# Mutating a minibinder against a bacterial DUF5615 domain-containing protein

Target sequence: MHKLLFDNNISHRVLSKIADIFPNSLHVMLKNLDESTDLEVWRYAKIHGFAIVTKDSDFNDLAIYRGIPPKIIWIKLGNCKVDAIATVLRENYESIIEFLDDEVSAILEI

Starting binder: NNPSGKLSPEERALLPMRRKRQAALLVRLLAERMVKKGYALNDPDFQAAVEELERGAETGDKEAFKAAEERVRAFIKKKAGPYLEQ

Predicted starting complex, target first:
Amino acid sequence: MHKLLFDNNISHRVLSKIADIFPNSLHVMLKNLDESTDLEVWRYAKIHGFAIVTKDSDFNDLAIYRGIPPKIIWIKLGNCKVDAIATVLRENYESIIEFLDDEVSAILEI
Amino acid sequence: NNPSGKLSPEERALLPMRRKRQAALLVRLLAERMVKKGYALNDPDFQAAVEELERGAETGDKEAFKAAEERVRAFIKKKAGPYLEQ
């Protein structure tokens, strides 16, 4: 089952709002990664089988440079509340699943 | 809007091509940022590799796309690796 690792630029409160569709997901603060470098977060996600969800483009560079896994879900909502993030993930659920199963794509922009 | 998150068969069939096109675009945007910072990703051989990536995206040829992606990554690692590991 696909699981998501939410970067520190997304509220950890998202976890309870998407638990029905991505129940094994985590936030970086729950693993003491909230002050870690992007590369350390990326390596954690790779080792533990997460796709990274983030609002900033710095993980995209890592995905291009280092390849997959992990895959990156890049949320471009800008200034938004956690409910909007949960809504976008739900509205794009099938697209996200197809992306996560795809053999070549590293980054999904939503 | 897609409130249900469900895809039509036509939408689903197009996802692989759309994702490859997006990946190629993100490579070009990264390269533009790196060139502005003084890294040599305006190199003709790199540009040719990105063109191969774009062509693989347009044709839907997964093996051609993957091969071009590996060439692009190798160039980026060589030309901008120290920056990207900071």

All structures here, and all verdicts on whether a mutation raised, lowered or preserved binding, were computed rather than measured.

## 1. R19D

With R19D, the binder was predicted to bind less readily. The mutation reversed a charge in the binder's helix 1, but neither version could be placed reliably on the target, so no contact explained the loss. The starting design remained the reference, meaning the best design so far and the basis for the next step.

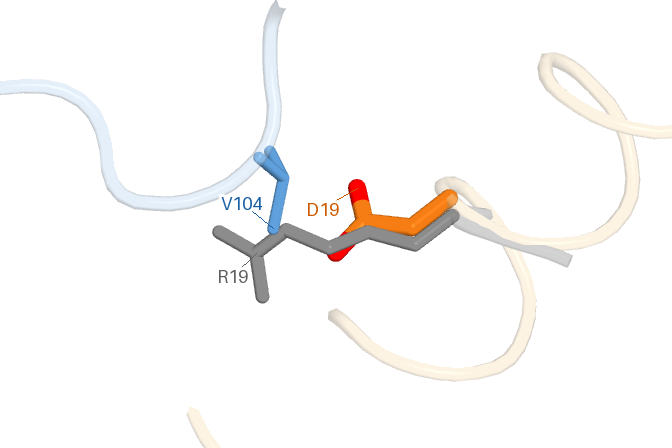
R19D is shown near target Val104, with the old binder laid onto the new pose, the old side chain gray, the new one orange and the target residue blue. These views use one predicted model apiece and draw its polar contacts as dashes; some don't hold up in repeat predictions, and the text doesn't count them.

## 2. N2M

In predicted binding, the N2M variant was essentially unchanged. A polar loop residue near the binder's N-terminus became hydrophobic, and the binding mode stayed uncertain. The mutation was not kept.

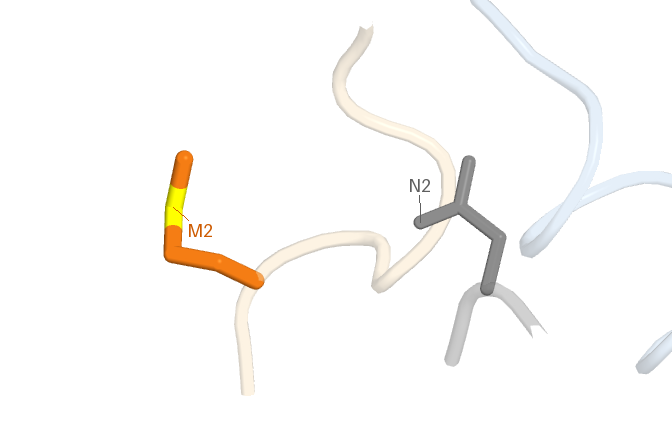
N2M is shown with the old binder laid onto the new pose and no target residue close enough to draw.

## 3. G81F

Per the model, G81F probably lowered affinity. It put a bulky ring into helix 3 where there had been no side chain. Crowding was conceivable, but there was no trustworthy complex in which to check.

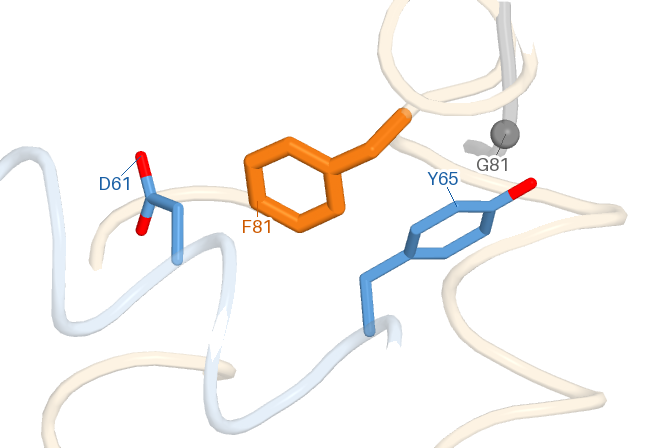
G81F is shown with target Asp61 and Tyr65.

## 4. L7K

Carrying L7K, the binder was expected to engage the target less readily. A hydrophobic loop residue became positively charged, and with the docking still unresolved, the cause of the drop stayed open.

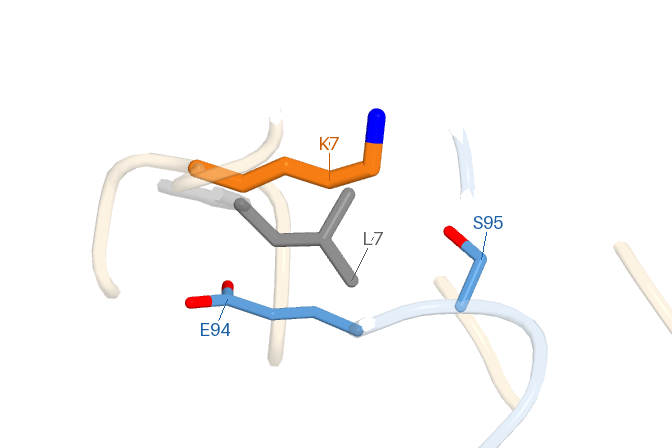
L7K is shown with target Glu94 and Ser95.

## 5. L84F

Binding-wise, the L84F variant was predicted to be greatly improved. The binder now took a well-defined position, with Phe84 in helix 3 resting against target Tyr65. An aromatic ring offers tyrosine a broader, flatter surface than leucine does, which may have helped settle the complex. This variant became the reference.

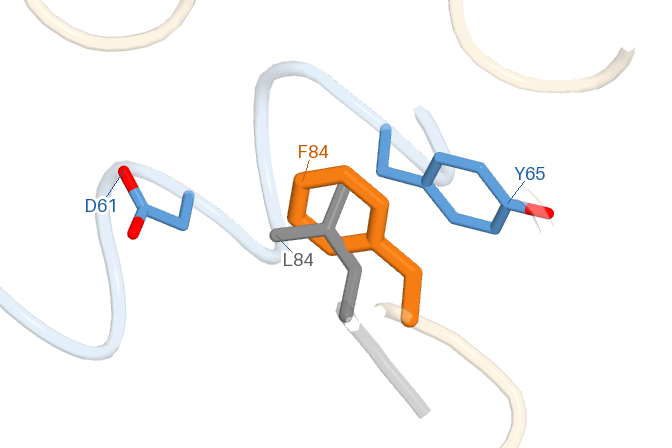
L84F is shown with target Asp61 and Tyr65.

## 6. P16A

The model indicated that P16A probably gave a large boost in affinity. Both proline and alanine only grazed target Glu98 from helix 1, and the contact changes lay elsewhere. Binder Leu7 gained packing against target Glu98, as did binder Arg19 against Leu108. Meanwhile, target Glu94 lost its contact with Lys6 and its salt bridge with Arg12, and binder Leu15 left Glu98.

Proline lacks the backbone NH that a helix uses for hydrogen bonding, so alanine plausibly let helix 1 seat its side chains better. P16A joined L84F in the reference.

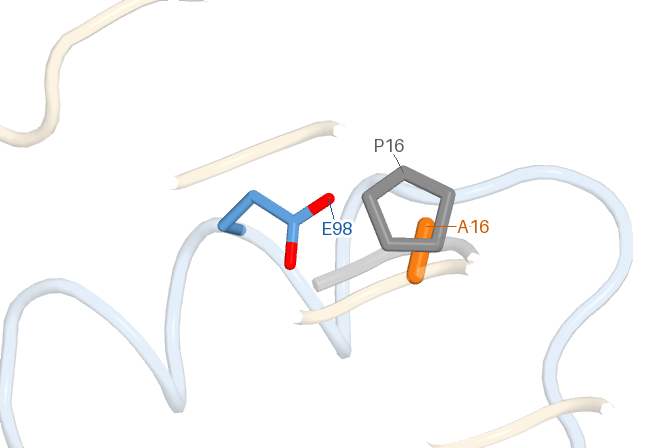
P16A is shown with target Glu98.

## 7. Q22L

After Q22L, the binder was predicted to bind far less readily. Gln22 in helix 1 had hydrogen-bonded to Glu109 on a target strand. Leucine cannot offer a carboxylate that bond, and with it the model no longer settled on a dependable binding mode.

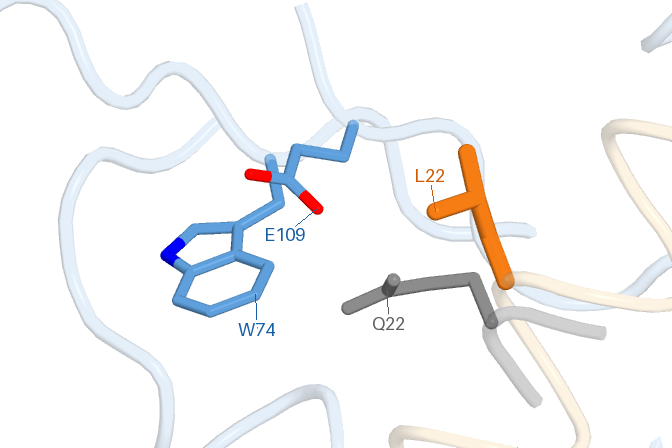
Q22L is shown with target Trp74 and Glu109.

## 8. L7H

Computed binding for the L7H variant was about the same. Binder Leu7 had lain against Glu94, Ser95 and Glu98 on a target helix. Histidine kept the last two contacts and added a hydrogen bond to Glu98, while binder Arg19 lost its salt bridge to that glutamate. Gain and loss may have cancelled, and the reference kept leucine.

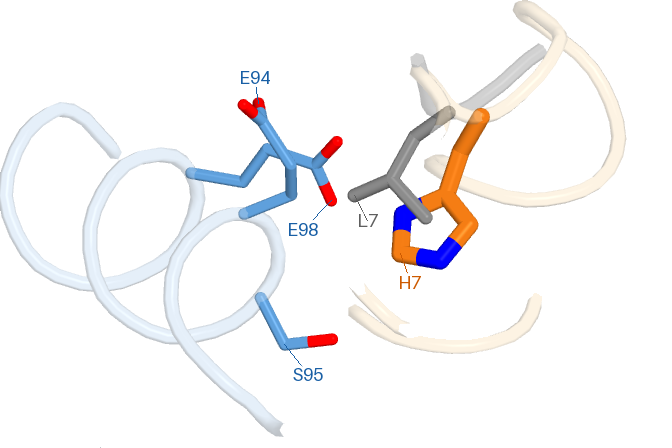
L7H is shown with target Glu94, Ser95 and Glu98.

## 9. R73M

According to the model, R73M probably cut affinity sharply. Arg73 in helix 3 had hydrogen-bonded to the backbone of target Ile64 and Tyr65 while leaning on Tyr65 and Arg66. Those residues end a helix, where exposed carbonyls generally suit a positive hydrogen-bond donor.

Methionine retained only the Tyr65 packing, and the binder shifted. Its Leu26 and Phe84 found new contacts, but its Leu7 came away from all three partners. The arginine's hydrogen bonds had likely helped hold the binder in register.

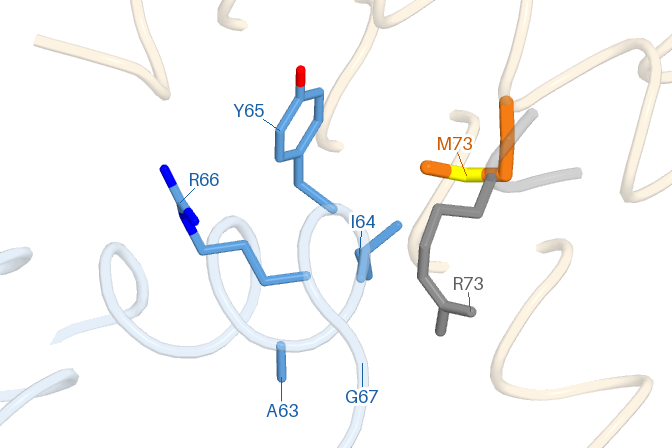
R73M is shown with target Ile64, Tyr65 and Arg66.

## 10. K62W

With K62W, the binder was expected to bind much less readily. Lys62 in helix 3 had rested on Val104 in a target loop, whereas tryptophan found no lasting contact. Binder Arg19 also lost its salt bridge to target Glu98 and its hydrogen bond to Ser105, although binder Arg12 picked up Glu98. The large ring may have fitted poorly beside this loop and disturbed the neighboring interactions.

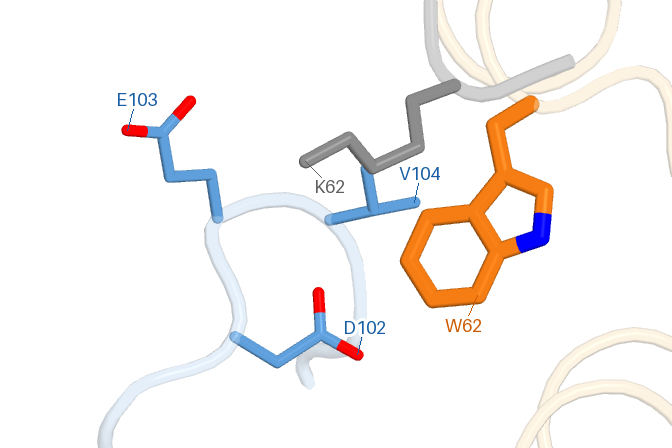
K62W is shown with target Asp102, Glu103 and Val104.

## 11. Q22I

In modelled binding, the Q22I variant was severely impaired. The hydrogen bond to target Glu109 gave way to a glancing touch. Leucine had fared similarly, which suggested that lost polarity mattered more than where the side chain branched.

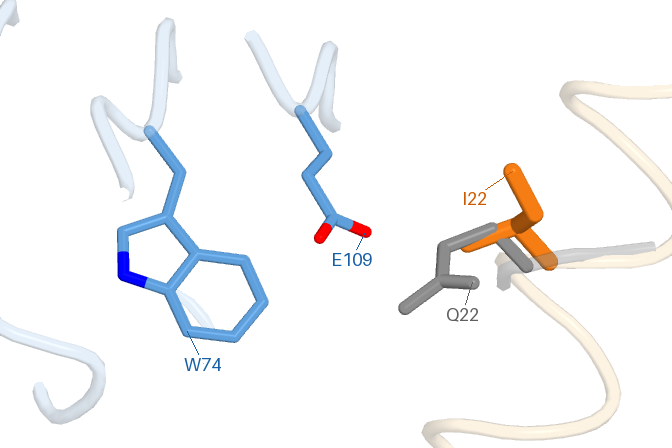
Q22I is shown with target Trp74 and Glu109.

## 12. G81P

Per the model, G81P probably reduced affinity. Binder Gly81 had just brushed target Tyr65, and proline made no consistent contact. Binder Leu26 gained packing on target Trp74, and binder Tyr83 a hydrogen bond to Asp61, but strain from a proline in helix 3 may have outweighed both.

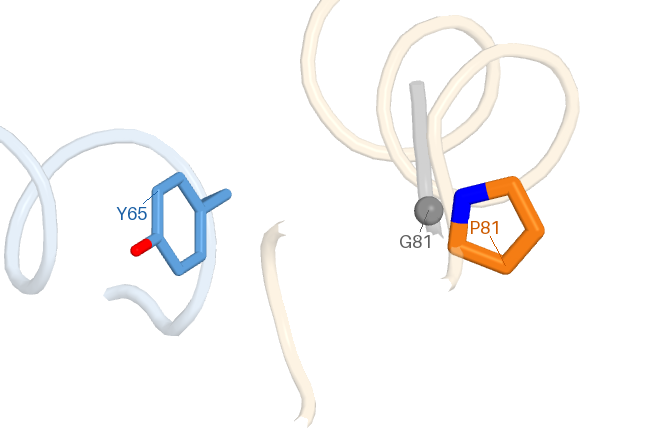
G81P is shown with target Tyr65.

## 13. R33S

Given R33S, the binder was predicted to bind far less readily. Arg33 in helix 1 had formed a salt bridge with target Asp61, which the short, neutral serine reduced to a hydrogen bond. The binder moved, its Lys37 paired with Asp61, and its Leu7 lost hold of target Glu94, Ser95 and Glu98. Arginine's reach and charge apparently satisfied Asp61 without displacing the rest of the interface.

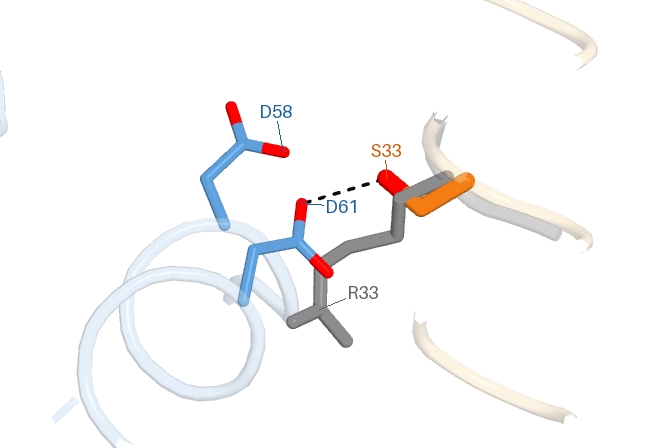
R33S is shown with target Asp58 and Asp61, with the old binder laid onto the new pose.

## 14. R73H

Predicted binding for the R73H variant was heavily impaired. Histidine kept the packing and backbone hydrogen bond at target Tyr65, but lost the bond to Ile64 and the contact with Arg66. Farther away, binder Leu7 left Glu94 and Ser95, and binder Arg19 left Leu108. Together with R73M, this pointed to a need for both arginine's length and its multiple donors.

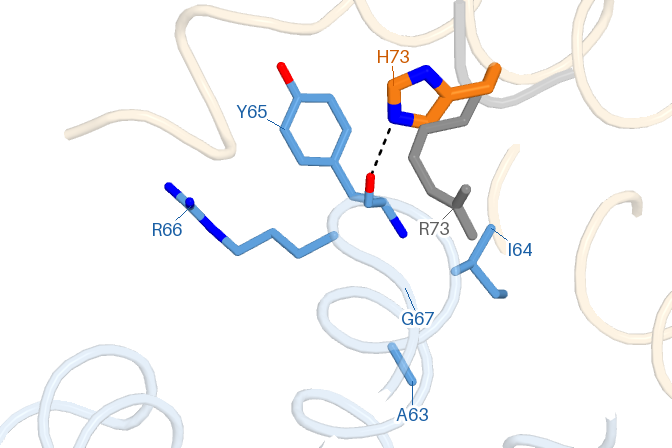
R73H is shown with target Ile64, Tyr65 and Arg66.

## 15. K62I

By the model's estimate, K62I probably left affinity about where it was. Isoleucine only skimmed target Glu103 and Val104, binder Phe65 lost its Val104 contact, and binder Glu63 came near the like-charged Glu103. These contacts did not explain the neutral result, but lysine's charge seemed dispensable, making bulk the likelier problem with tryptophan. The reference kept Lys62.

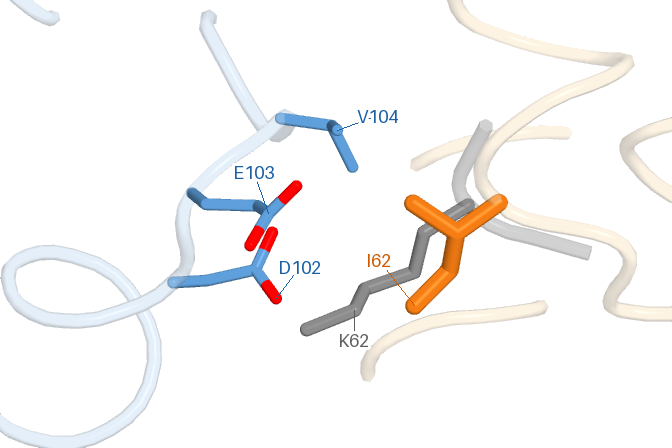
K62I is shown with target Asp102, Glu103 and Val104.

## 16. E85W

With E85W, the binder was computed to bind much less readily. Glu85, in its C-terminal loop, had both hydrogen-bonded to and lain against target Tyr65. Tryptophan spread across Asp61, Ile64 and Tyr65 but gave up the hydrogen bond. The binder shifted, gaining helix 1 contacts while its Leu7 lost all three partners, so the wider local packing seemed to come at the expense of the overall fit.

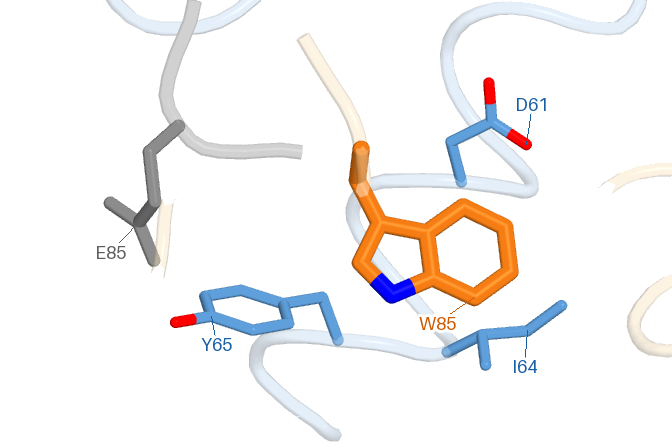
E85W is shown with target Asp61, Ile64 and Tyr65, with the old binder laid onto the new pose.

## 17. Q22E

Binding-wise, the Q22E variant was predicted to be roughly unchanged. Glutamate lost the hydrogen bond to target Glu109 yet stayed against it, despite their matching charges. That bond alone therefore could not explain the leucine and isoleucine results, and a polar side chain of glutamine's shape looked like the real preference. Gln22 stayed in the reference.

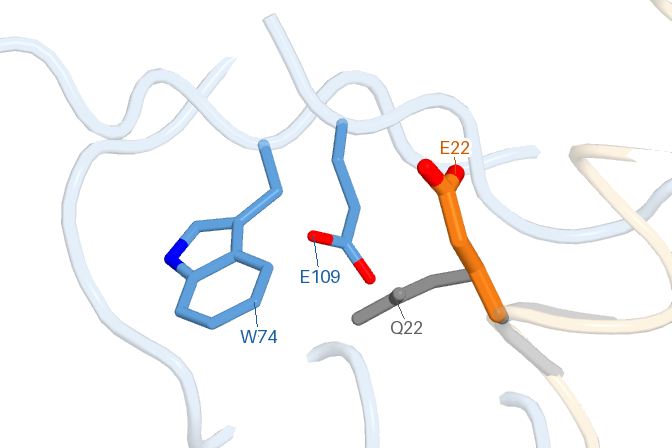
Q22E is shown with target Trp74 and Glu109.

## 18. A23Y

Per the model, A23Y probably boosted affinity. Ala23 in helix 1 had made no persistent contact, whereas tyrosine reached target Ile64, Ala106 and Ile107. The ring presumably covered a hydrophobic patch that alanine was too short to use, and no existing contact was lost. A23Y was carried into the reference.

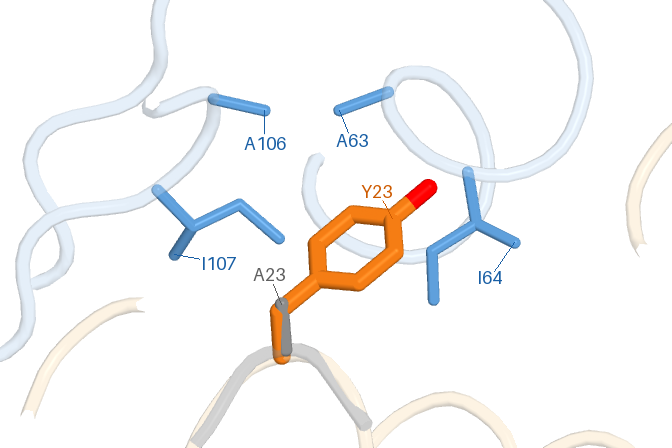
A23Y is shown with target Ala63, Ile64, Ala106 and Ile107.

## 19. G81V

After G81V, the binder was expected to bind less readily. Valine, like glycine, made only marginal contact with target Tyr65. Binder Arg73 gained a hydrogen bond to the backbone of target Ala63, and binder Phe84 met Asp61, neither of which accounted for the drop. As phenylalanine and proline had also done worse, this site may favor glycine's small size or backbone freedom. The mutation was dropped.

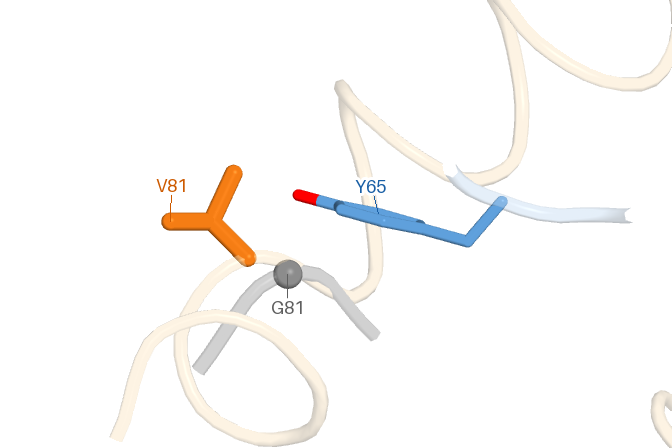
G81V is shown with target Tyr65.

## What the predictions favored

The best design carried P16A+A23Y+L84F and was predicted to bind far better than the start.

Final binder: NNPSGKLSPEERALLAMRRKRQYALLVRLLAERMVKKGYALNDPDFQAAVEELERGAETGDKEAFKAAEERVRAFIKKKAGPYFEQ

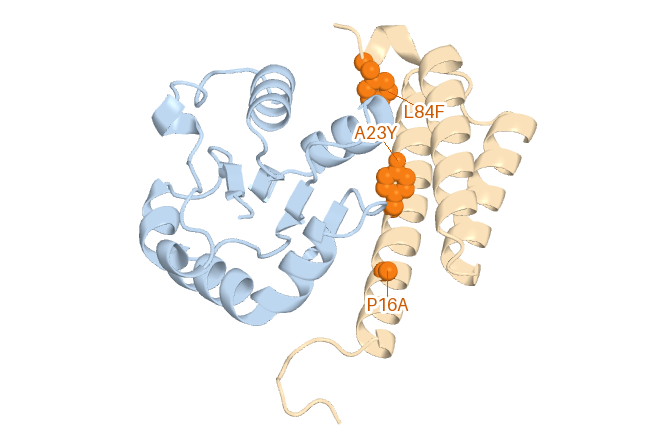
The final complex is shown with the target pale blue, the binder pale orange and the side chains that differ from the start as orange spheres.

Around target Ile64 and Tyr65, the predictions favored aromatic packing from binder Tyr23 and Phe84. Binder Val27 and Leu30 added cover on Ile64, and Ile76 and Lys77 on Tyr65. Polar anchors flanked this patch: binder Arg73 on the backbone at the target helix's end, Arg33 on target Asp61, and Glu85 on target Tyr65 and Arg66.

Elsewhere, the predictions favored helix-friendly alanine over proline at binder position 16, and glutamine or glutamate at 22, facing target Glu109. Binder Arg19 tied together target Glu98, Phe99, Ser105 and Leu108. Position 7 accepted leucine or histidine, and position 62 lysine or isoleucine.

The model argued against replacing Arg33, Arg73 or Gly81, reversing the charge at 19, or putting branched hydrophobic residues at 22. It also disfavored tryptophan at 62 or 85 and, in the starting design, lysine at 7. Added bulk was predicted to pay where it reached unused hydrophobic surface and left the polar anchors in place.